The target is a CopG family transcriptional regulator from Gammaproteobacteria.

Target sequence: MKRLKCLLSALLLASSMTTVAGEAAADKEMTVYRSPTCGCCGKWIAHVKHNHFAIKDIVSDDMQAVKQKFGVPSELSSCHTAIVDGYVIEGHVPAADIEKLLKTKPNVVGISAPGMPMGSPGMEMGGRQDDYTVVSFDKDGKAQVFSEHKAGQ

Starting antibody Fv, numbered sequentially along each chain (H: marks heavy, L: light, and target residues have no prefix): VH: EVQLVQSGAEVKKPGDSLKISCKGSGYTFTEYYIGWVRQKPGKGLEWMGIIFPEFLIIRYSPSSLGQVSISVDKSISTAYLQWSSLKASDTAMYYCARAESVTRGGRFSYFEDYWGQGTLVTVSS VL: QSVLTQPPSVSAAPGQKVTISCSGSNSYIGLGRVSWYQQLPETAPKLLIYENNKRFSGIPDRFSGSKSGTSATLGITGLQTGDEADYYCGTVDVNTNLGVFGTGTKVTVL

The predicted pose of the binder on its target:
Amino acid sequence: MKRLKCLLSALLLASSMTTVAGEAAADKEMTVYRSPTCGCCGKWIAHVKHNHFAIKDIVSDDMQAVKQKFGVPSELSSCHTAIVDGYVIEGHVPAADIEKLLKTKPNVVGISAPGMPMGSPGMEMGGRQDDYTVVSFDKDGKAQVFSEHKAGQ
Amino acid sequence: EVQLVQSGAEVKKPGDSLKISCKGSGYTFTEYYIGWVRQKPGKGLEWMGIIFPEFLIIRYSPSSLGQVSISVDKSISTAYLQWSSLKASDTAMYYCARAESVTRGGRFSYFEDYWGQGTLVTVSS
Amino acid sequence: QSVLTQPPSVSAAPGQKVTISCSGSNSYIGLGRVSWYQQLPETAPKLLIYENNKRFSGIPDRFSGSKSGTSATLGITGLQTGDEADYYCGTVDVNTNLGVFGTGTKVTVL
Repeated sequence: MKRLKCLLSALLLASSMTTVAGEAAADKEMTVYRSPTCGCCGKWIAHVKHNHFAIKDIVSDDMQAVKQKFGVPSELSSCHTAIVDGYVIEGHVPAADIEKLLKTKPNVVGISAPGMPMGSPGMEMGGRQDDYTVVSFDKDGKAQVFSEHKAGQ
Repeated sequence: EVQLVQSGAEVKKPGDSLKISCKGSGYTFTEYYIGWVRQKPGKGLEWMGIIFPEFLIIRYSPSSLGQVSISVDKSISTAYLQWSSLKASDTAMYYCARAESVTRGGRFSYFEDYWGQGTLVTVSS
Repeated sequence: QSVLTQPPSVSAAPGQKVTISCSGSNSYIGLGRVSWYQQLPETAPKLLIYENNKRFSGIPDRFSGSKSGTSATLGITGLQTGDEADYYCGTVDVNTNLGVFGTGTKVTVL
């Protein structure tokens, strides 16, 4: 009777330890899908690694199927697609915007930096910088402004 | 009526900076893409890039990426194409064009429905 | 190395028909939506056909477009001297959303 209660208490403590949120301060896992020919993806991956994401890098021969699977609207597509905490990160999104997304947890599918805007992370092309917008998109593909990035900011 | 009016012809030297403009009128500027198309002397049309003013969705051809910048000023319904340092090989006619977008069967596409008159850029030493 | 290939030139007498082919890959033509543009000498291009076979506003019905497999075709019937121009196909790559134009075809009216 007493030994079984101690074992049950120890199992409950072990269960409590296994239900403790993992290393929340540790690097969050991000899965990145990219084509074999994506030249700029590596620099973006380095940017998000520097900002404490652990990268699982997957090369795909069919990025269109990947984007369709994860609900990326074709108009908002970019060169690579990433998944973190159930959110879709499309293209060269700054780590600060990813952090904002994960903190605020809006009811959206994900966020996108559509196309390849110069000066976005991994797109630092000879010092030239575009003004660009990171947009959120919902399950119906509806976009809204998530953050604005002006040249020289 | 839809009109795209481009800035005048330019004569430049290698290394000069340049910004050319394309002003749209007769439609809601932020609801349509604006594309840039290059035509070198005696050559065909070359797609350079496109921008959606509402969300600043910007795409560049491989040959234009890192070589030019595409931007807009929504307050004056104007798109821009800009070089920081011109080369002689940048000598061309440059067209802006409005593009209507379509998504059908989950596939995004567009076509250039109205064109500006062109801006001739000559870069010579 | 162009991804959209057109014949360099075609010619016919007034009143005749010409066809212009545009060949590409599945991502450009097969799954894409083809447009056609006319460029008269010393002028800006003008849209003729969009979404493979739809005529743009004000374009006469003697201009037609079609697509089969990875080849698109512009047809011009009742050829007129004013049709002497360069003609370009255009599409958007379904994988990259980047636009592209064909190599261009000069139409000569004999």

All structures and binding outcomes here are computed predictions, not laboratory measurements.

What happens with H:R59K in CDR-H2 and H:F108L in CDR-H3? Predicted affinity is far lower than for the starting template. H:Arg59 hydrogen-bonds to the backbone of Glu75 and Ser77, while H:Phe108 rests against Ser74 and Glu75. Lysine keeps the charge but lacks arginine's spread of hydrogen-bond donors, and leucine offers less surface than a ring. Either could matter, but the mutant cannot be placed reliably on the target.

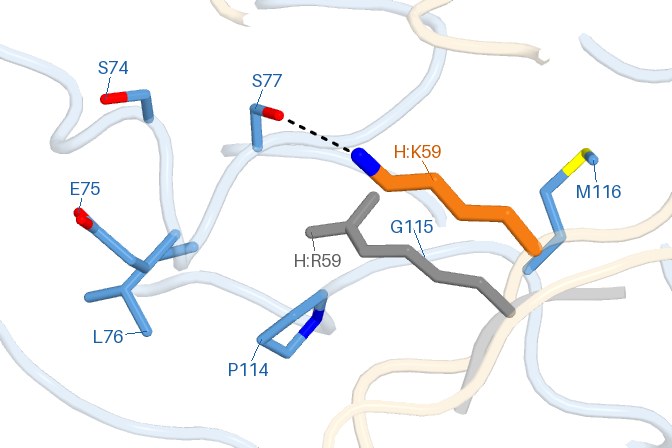
H:R59K beside Glu75 and Ser77, with the old side chain gray, the new one orange and target residues blue. Here and below, any dashes link polar atoms that lie close in one sampled model; the description keeps to bonds found in a majority of the models.

How does H:Y33W in CDR-H1 fare alongside H:F52D in CDR-H2? The pair is predicted to weaken binding greatly, and no dependable complex emerges. H:Tyr33 lies against Glu75 and hydrogen-bonds to it, a geometry tryptophan may not reproduce. H:Phe52 has no consistent contact, but aspartate there could bring an unwelcome negative charge near Glu75.

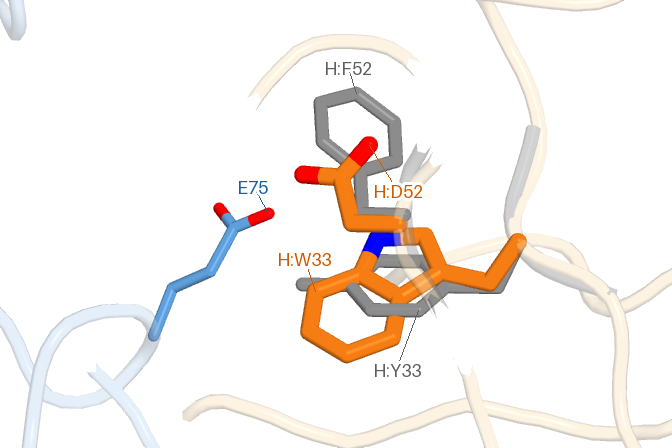
H:Y33W and H:F52D near Glu75, overlaid on the template's pose.

What about H:I57T and H:I58D in CDR-H2, with H:R107K in CDR-H3? Predicted affinity is much lower, and the binding mode is uncertain. H:Ile57 touches Pro114, while H:Ile58 meets Asp130 and shares a backbone hydrogen bond with Met116. Threonine reduces the nonpolar surface, and aspartate probably repels Asp130. H:Arg107 only grazes Gln64 and Ser74.

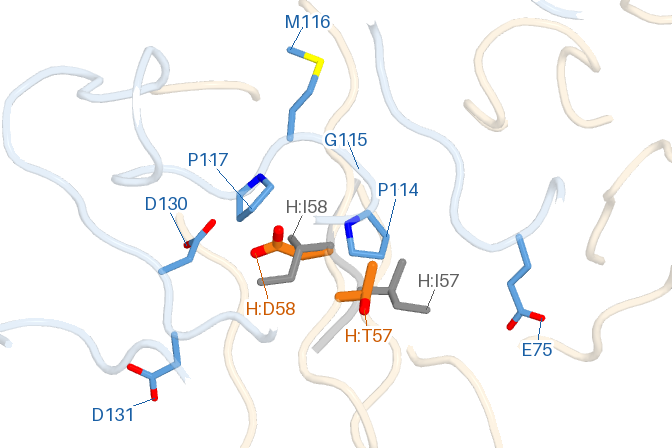
H:I57T and H:I58D near Pro114 and Asp130, overlaid on the template's pose.

What follows from pairing H:I58P with L:N95E in CDR-L3? This is predicted to diminish binding sharply, leaving no trustworthy pose. Proline has no amide hydrogen and constrains the chain, so it may disturb the backbone pairing with Met116. L:Asn95 has only a faint contact with Gln64 to lose.

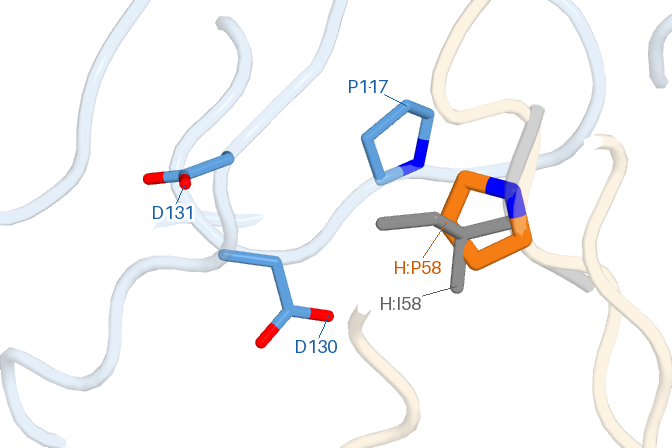
H:I58P beside Pro117, Asp130 and Asp131.

And if H:I58P comes with H:F108Q? Predicted affinity is again far lower, with the complex unresolved. Glutamine replaces the ring that covers Ser74 and Glu75 with a flexible polar group. The proline shared by both mutants is a plausible culprit, though neither tests it alone.

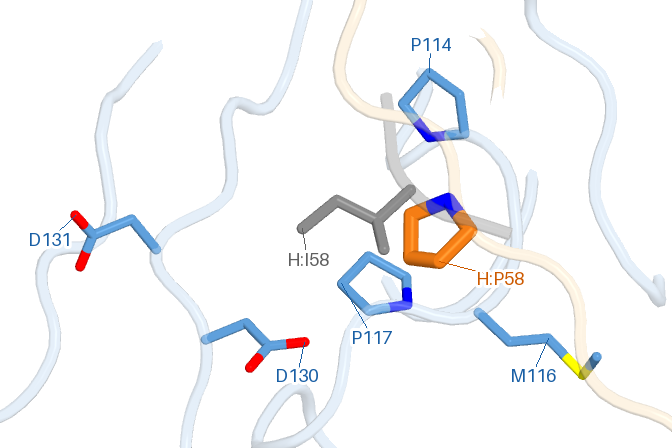
H:I58P beside Pro114, Met116 and Asp130.

How do H:L56G in CDR-H2 and H:T103L in CDR-H3 compare with the template? They are predicted to weaken binding severely, and the mutant finds no convincing position. Glycine removes the side chain that nestles against Asp131 and Tyr132, and may also loosen the loop. H:Thr103 merely brushes Ser74.

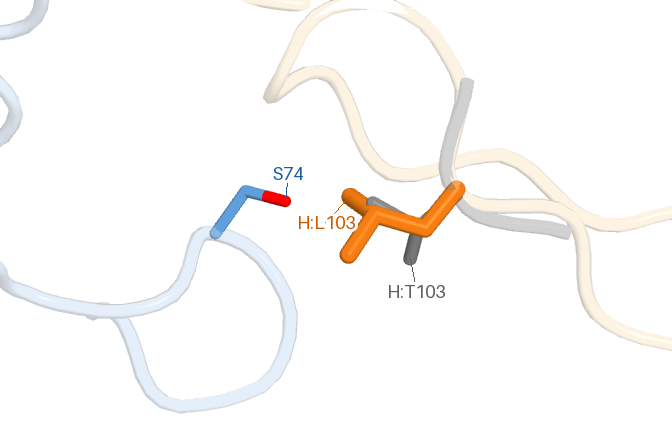
H:T103L near Ser74, overlaid on the template's pose.

What does H:F55D in CDR-H2 do together with H:I57T and H:F108L? Predicted affinity is much lower, with no reliable structure to inspect. In the template, H:Phe55 sits on a hydrophobic patch formed by the strand residues Val135, Ala143 and Val145. A charged aspartate should suit that surface poorly, and the other mutations shrink side chains facing Pro114, Ser74 and Glu75.

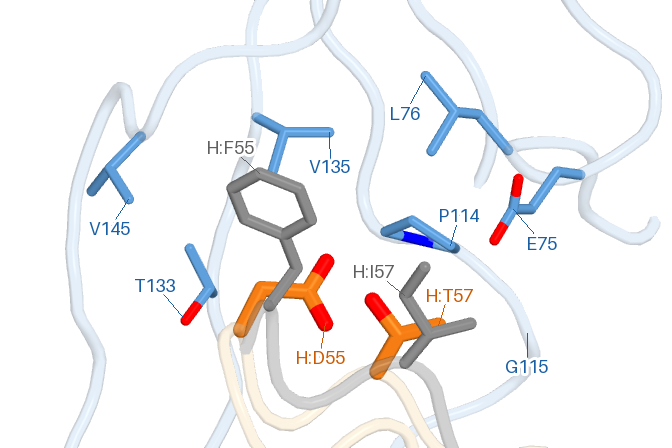
H:F55D and H:I57T near Val135, Val145 and Pro114, overlaid on the template's pose.

What comes of H:R104Y in CDR-H3 with L:N95D? The pair is predicted to strengthen binding, and this mutant becomes the template. Neither arginine nor tyrosine at H:104 holds a steady contact, and L:Asp95 skims Gln64 just as asparagine does. Elsewhere, H:Phe55 extends its packing to Gln144, while H:Ile58 loses its backbone bond to Met116 and H:Leu65 leaves Met125. These contacts do not clearly explain the gain.

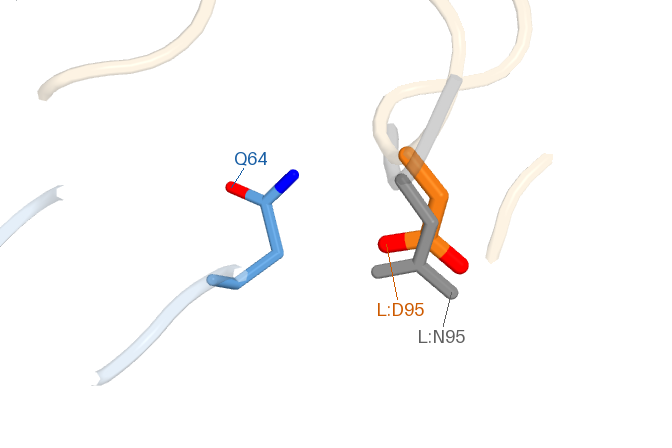
L:N95D beside Gln64.

Where do three tyrosines, H:L56Y, H:R107Y and L:D95Y, take the design? Its predicted affinity is far lower than the new template's. H:Tyr56 keeps leucine's contacts with Asp131 and Tyr132. H:Tyr107 trades a glancing touch on Ser74 for packing against Gln64, which L:Tyr95 also meets more fully. The added contact leaves the decline unexplained, although bulk or the removal of two charges might contribute.

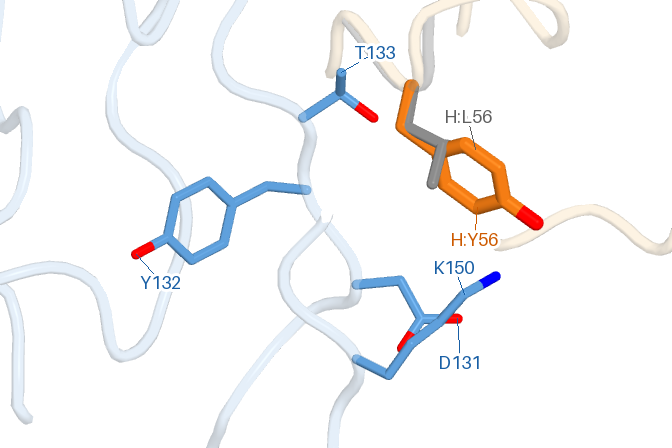
H:L56Y beside Asp131, Tyr132 and Thr133.

What is the effect of H:I58L and H:F108H, plus L:N97L in CDR-L3? Together they are predicted to diminish binding. H:Leu58 still touches Asp130, and H:His108 stays against Ser74 and Glu75 but loses the backbone hydrogen bond to Ser74. Leucine cannot replace the amide of L:Asn97, which bonds to Ser77 and the Ser74 backbone. The lost polar contacts are the likeliest cost.

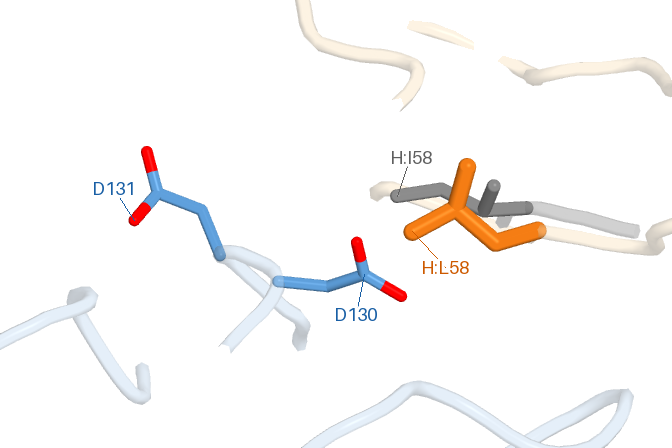
H:I58L beside Asp130 and Asp131.

How about H:E54K and H:I58K in CDR-H2, with L:D95E? These are predicted to boost binding, and all three join the template. Where isoleucine only leans on Asp130, H:Lys58 adds a salt bridge to it and a hydrogen bond to the Asp131 backbone. In the framework, H:Ser69 gains a hydrogen bond to Asp130 and the H:Gly66 backbone gains one to Arg128, while some packing on Gly115, Met123 and Asp130 is lost elsewhere. H:Lys54, like the glutamate it replaces, has no stable partner, and L:Glu95 remains marginal at Gln64. Matching a positive charge to this acidic loop is the natural explanation, but the mutations are not tested separately.

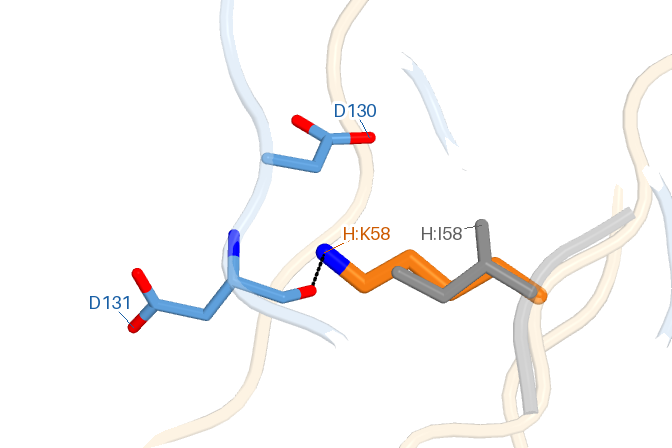
H:I58K beside Asp130 and Asp131.

What results from H:F52S, H:R59M and L:N97H? Predicted affinity is much lower, and the antibody shifts on the target. Methionine cannot supply arginine's hydrogen bonds to Glu75 and Ser77, histidine fails to keep asparagine's bonds to Ser74 and Ser77, and H:Ser52 gives up a slight touch on Glu75. Contacts of other residues with Met118, Arg128 and Ser74 also vanish, suggesting that the mutated positions help orient the antibody.

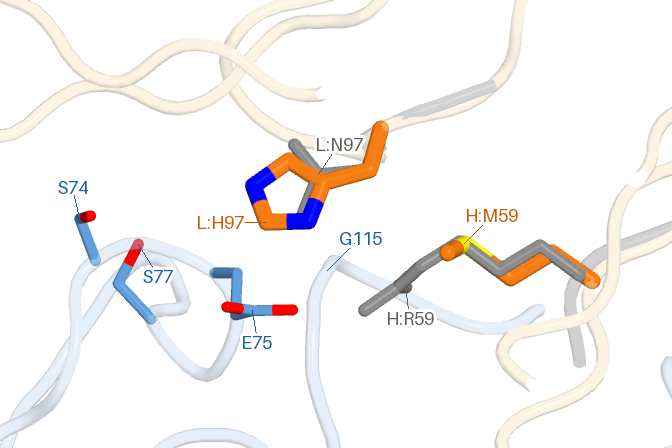
H:R59M and L:N97H near Ser74, Glu75 and Ser77, with the template overlaid on the mutant's pose.

How does the template respond to H:Y33F with H:G106L and H:F108Y in CDR-H3? The trio is predicted to weaken binding greatly. Lacking the hydroxyl, H:Phe33 no longer engages Glu75. H:Leu106 reaches Gln68 and H:Tyr108 keeps the ring's packing, but both positions lose their backbone bonds to Ser74, perhaps because larger side chains displace the loop. H:Tyr60 also lets go of Met118 and Asp130, and H:Lys58 of Asp131.

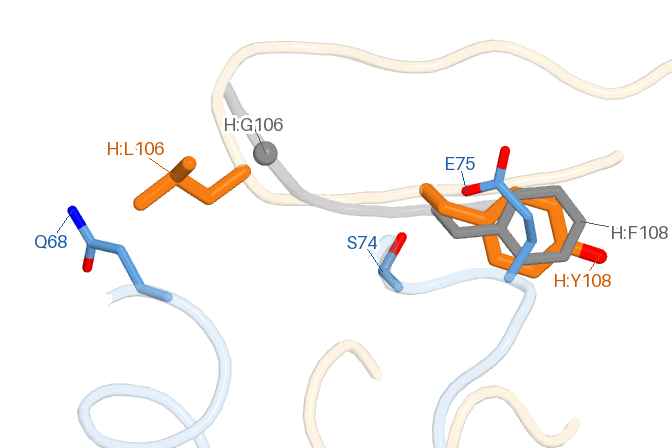
H:F108Y and H:G106L beside Gln68, Ser74 and Glu75.

What do two histidines, H:R59H and H:G106H, bring? Predicted affinity is lower. H:His59 seems too short to reach the backbone of Glu75 and Ser77, and only brushes Gly115. Like leucine before it, H:His106 swaps glycine's backbone bond to Ser74 for contact with Gln68, which apparently does not offset the losses.

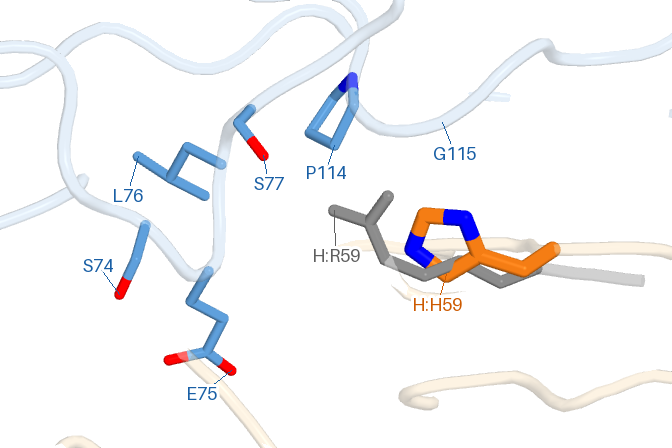
H:R59H beside Glu75, Ser77 and Gly115.

What if H:L56F accompanies L:V94S in CDR-L3? They are predicted to diminish binding. Leucine's firm contact with Asp131 gives way to light touches along Asp131, Tyr132 and Thr133, and L:Ser94 lacks the backbone hydrogen bond that valine makes to Gln64 in this template. H:Lys58 loses its bond to Asp131 and H:Tyr60 leaves Met118, so the disturbance appears to spread.

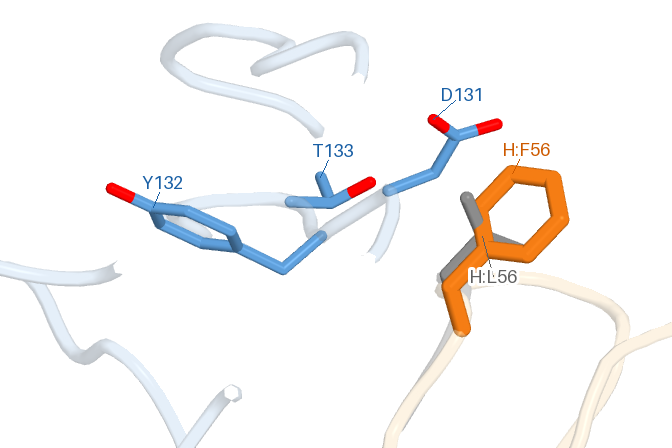
H:L56F beside Asp131, Tyr132 and Thr133.

How do H:Y33H, H:R59V and H:F108Y perform together? Predicted affinity is far lower. Neither H:His33 nor H:Val59 maintains contact with the target, so their predecessors' hydrogen bonds to Glu75 and Ser77 disappear. H:Tyr108 again packs without the backbone bond to Ser74, and H:Tyr60 slips off Met118. Losing so many bonds to one target loop probably accounts for the decline.

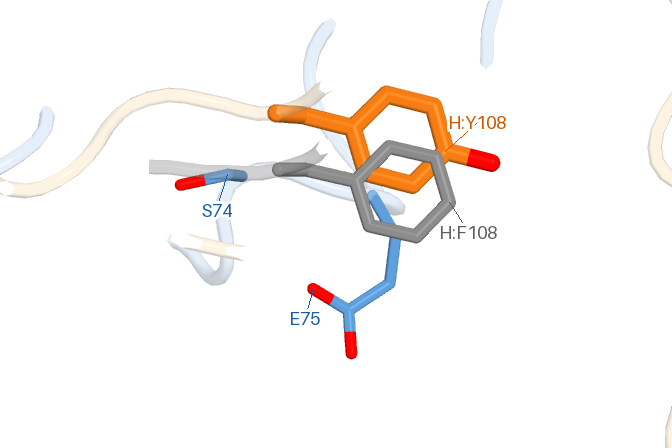
H:F108Y beside Ser74 and Glu75.

The best design carries H:E54K, H:I58K, H:R104Y and L:N95E, and its predicted affinity is far higher than that of the starting antibody: VH: EVQLVQSGAEVKKPGDSLKISCKGSGYTFTEYYIGWVRQKPGKGLEWMGIIFPKFLIKRYSPSSLGQVSISVDKSISTAYLQWSSLKASDTAMYYCARAESVTYGGRFSYFEDYWGQGTLVTVSS VL: QSVLTQPPSVSAAPGQKVTISCSGSNSYIGLGRVSWYQQLPETAPKLLIYENNKRFSGIPDRFSGSKSGTSATLGITGLQTGDEADYYCGTVDVETNLGVFGTGTKVTVL

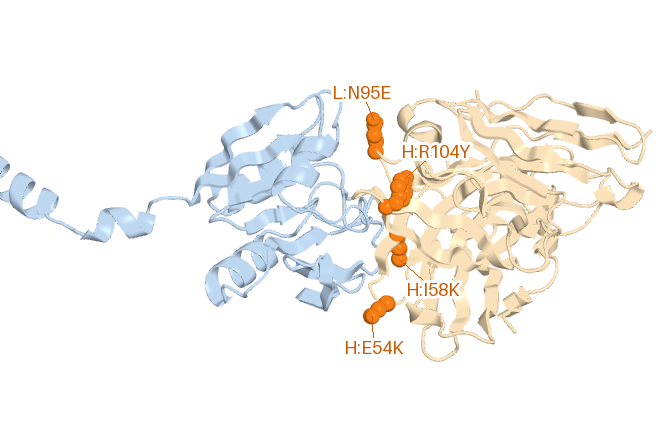
The final complex, with the target pale blue, the antibody pale orange and side chains that differ from the start as orange spheres.

The predictions favor a binder that serves three regions of this target. The loop from Ser74 to Ser77 calls for well-placed hydrogen bonds: the hydroxyl of H:Tyr33, the guanidinium of H:Arg59, the amide of L:Asn97, and the backbones of H:Gly106 and H:Phe108, whose ring adds packing. The acidic loop at Asp130 and Asp131 suits a long, positive side chain such as H:Lys58, supported by the hydroxyls of H:Tyr60 and H:Ser69. The patch of Val135, Ala143 and Val145 takes the nonpolar ring of H:Phe55, with aliphatic H:Leu56 and H:Ile57 continuing the packing onto Asp131 and Pro114.

Because mutations come in groups, lessons about single positions remain inferences. The predictions disfavor mutants with aspartate at H:55, aspartate or proline at H:58, glycine or an aromatic ring at H:56, bulk at H:106, or replacements for H:Tyr33, H:Arg59, H:Phe108 or L:Asn97. They favor preserving the hydrogen bonds to Ser74, Glu75 and Ser77 over adding packing at Gln64 or Gln68.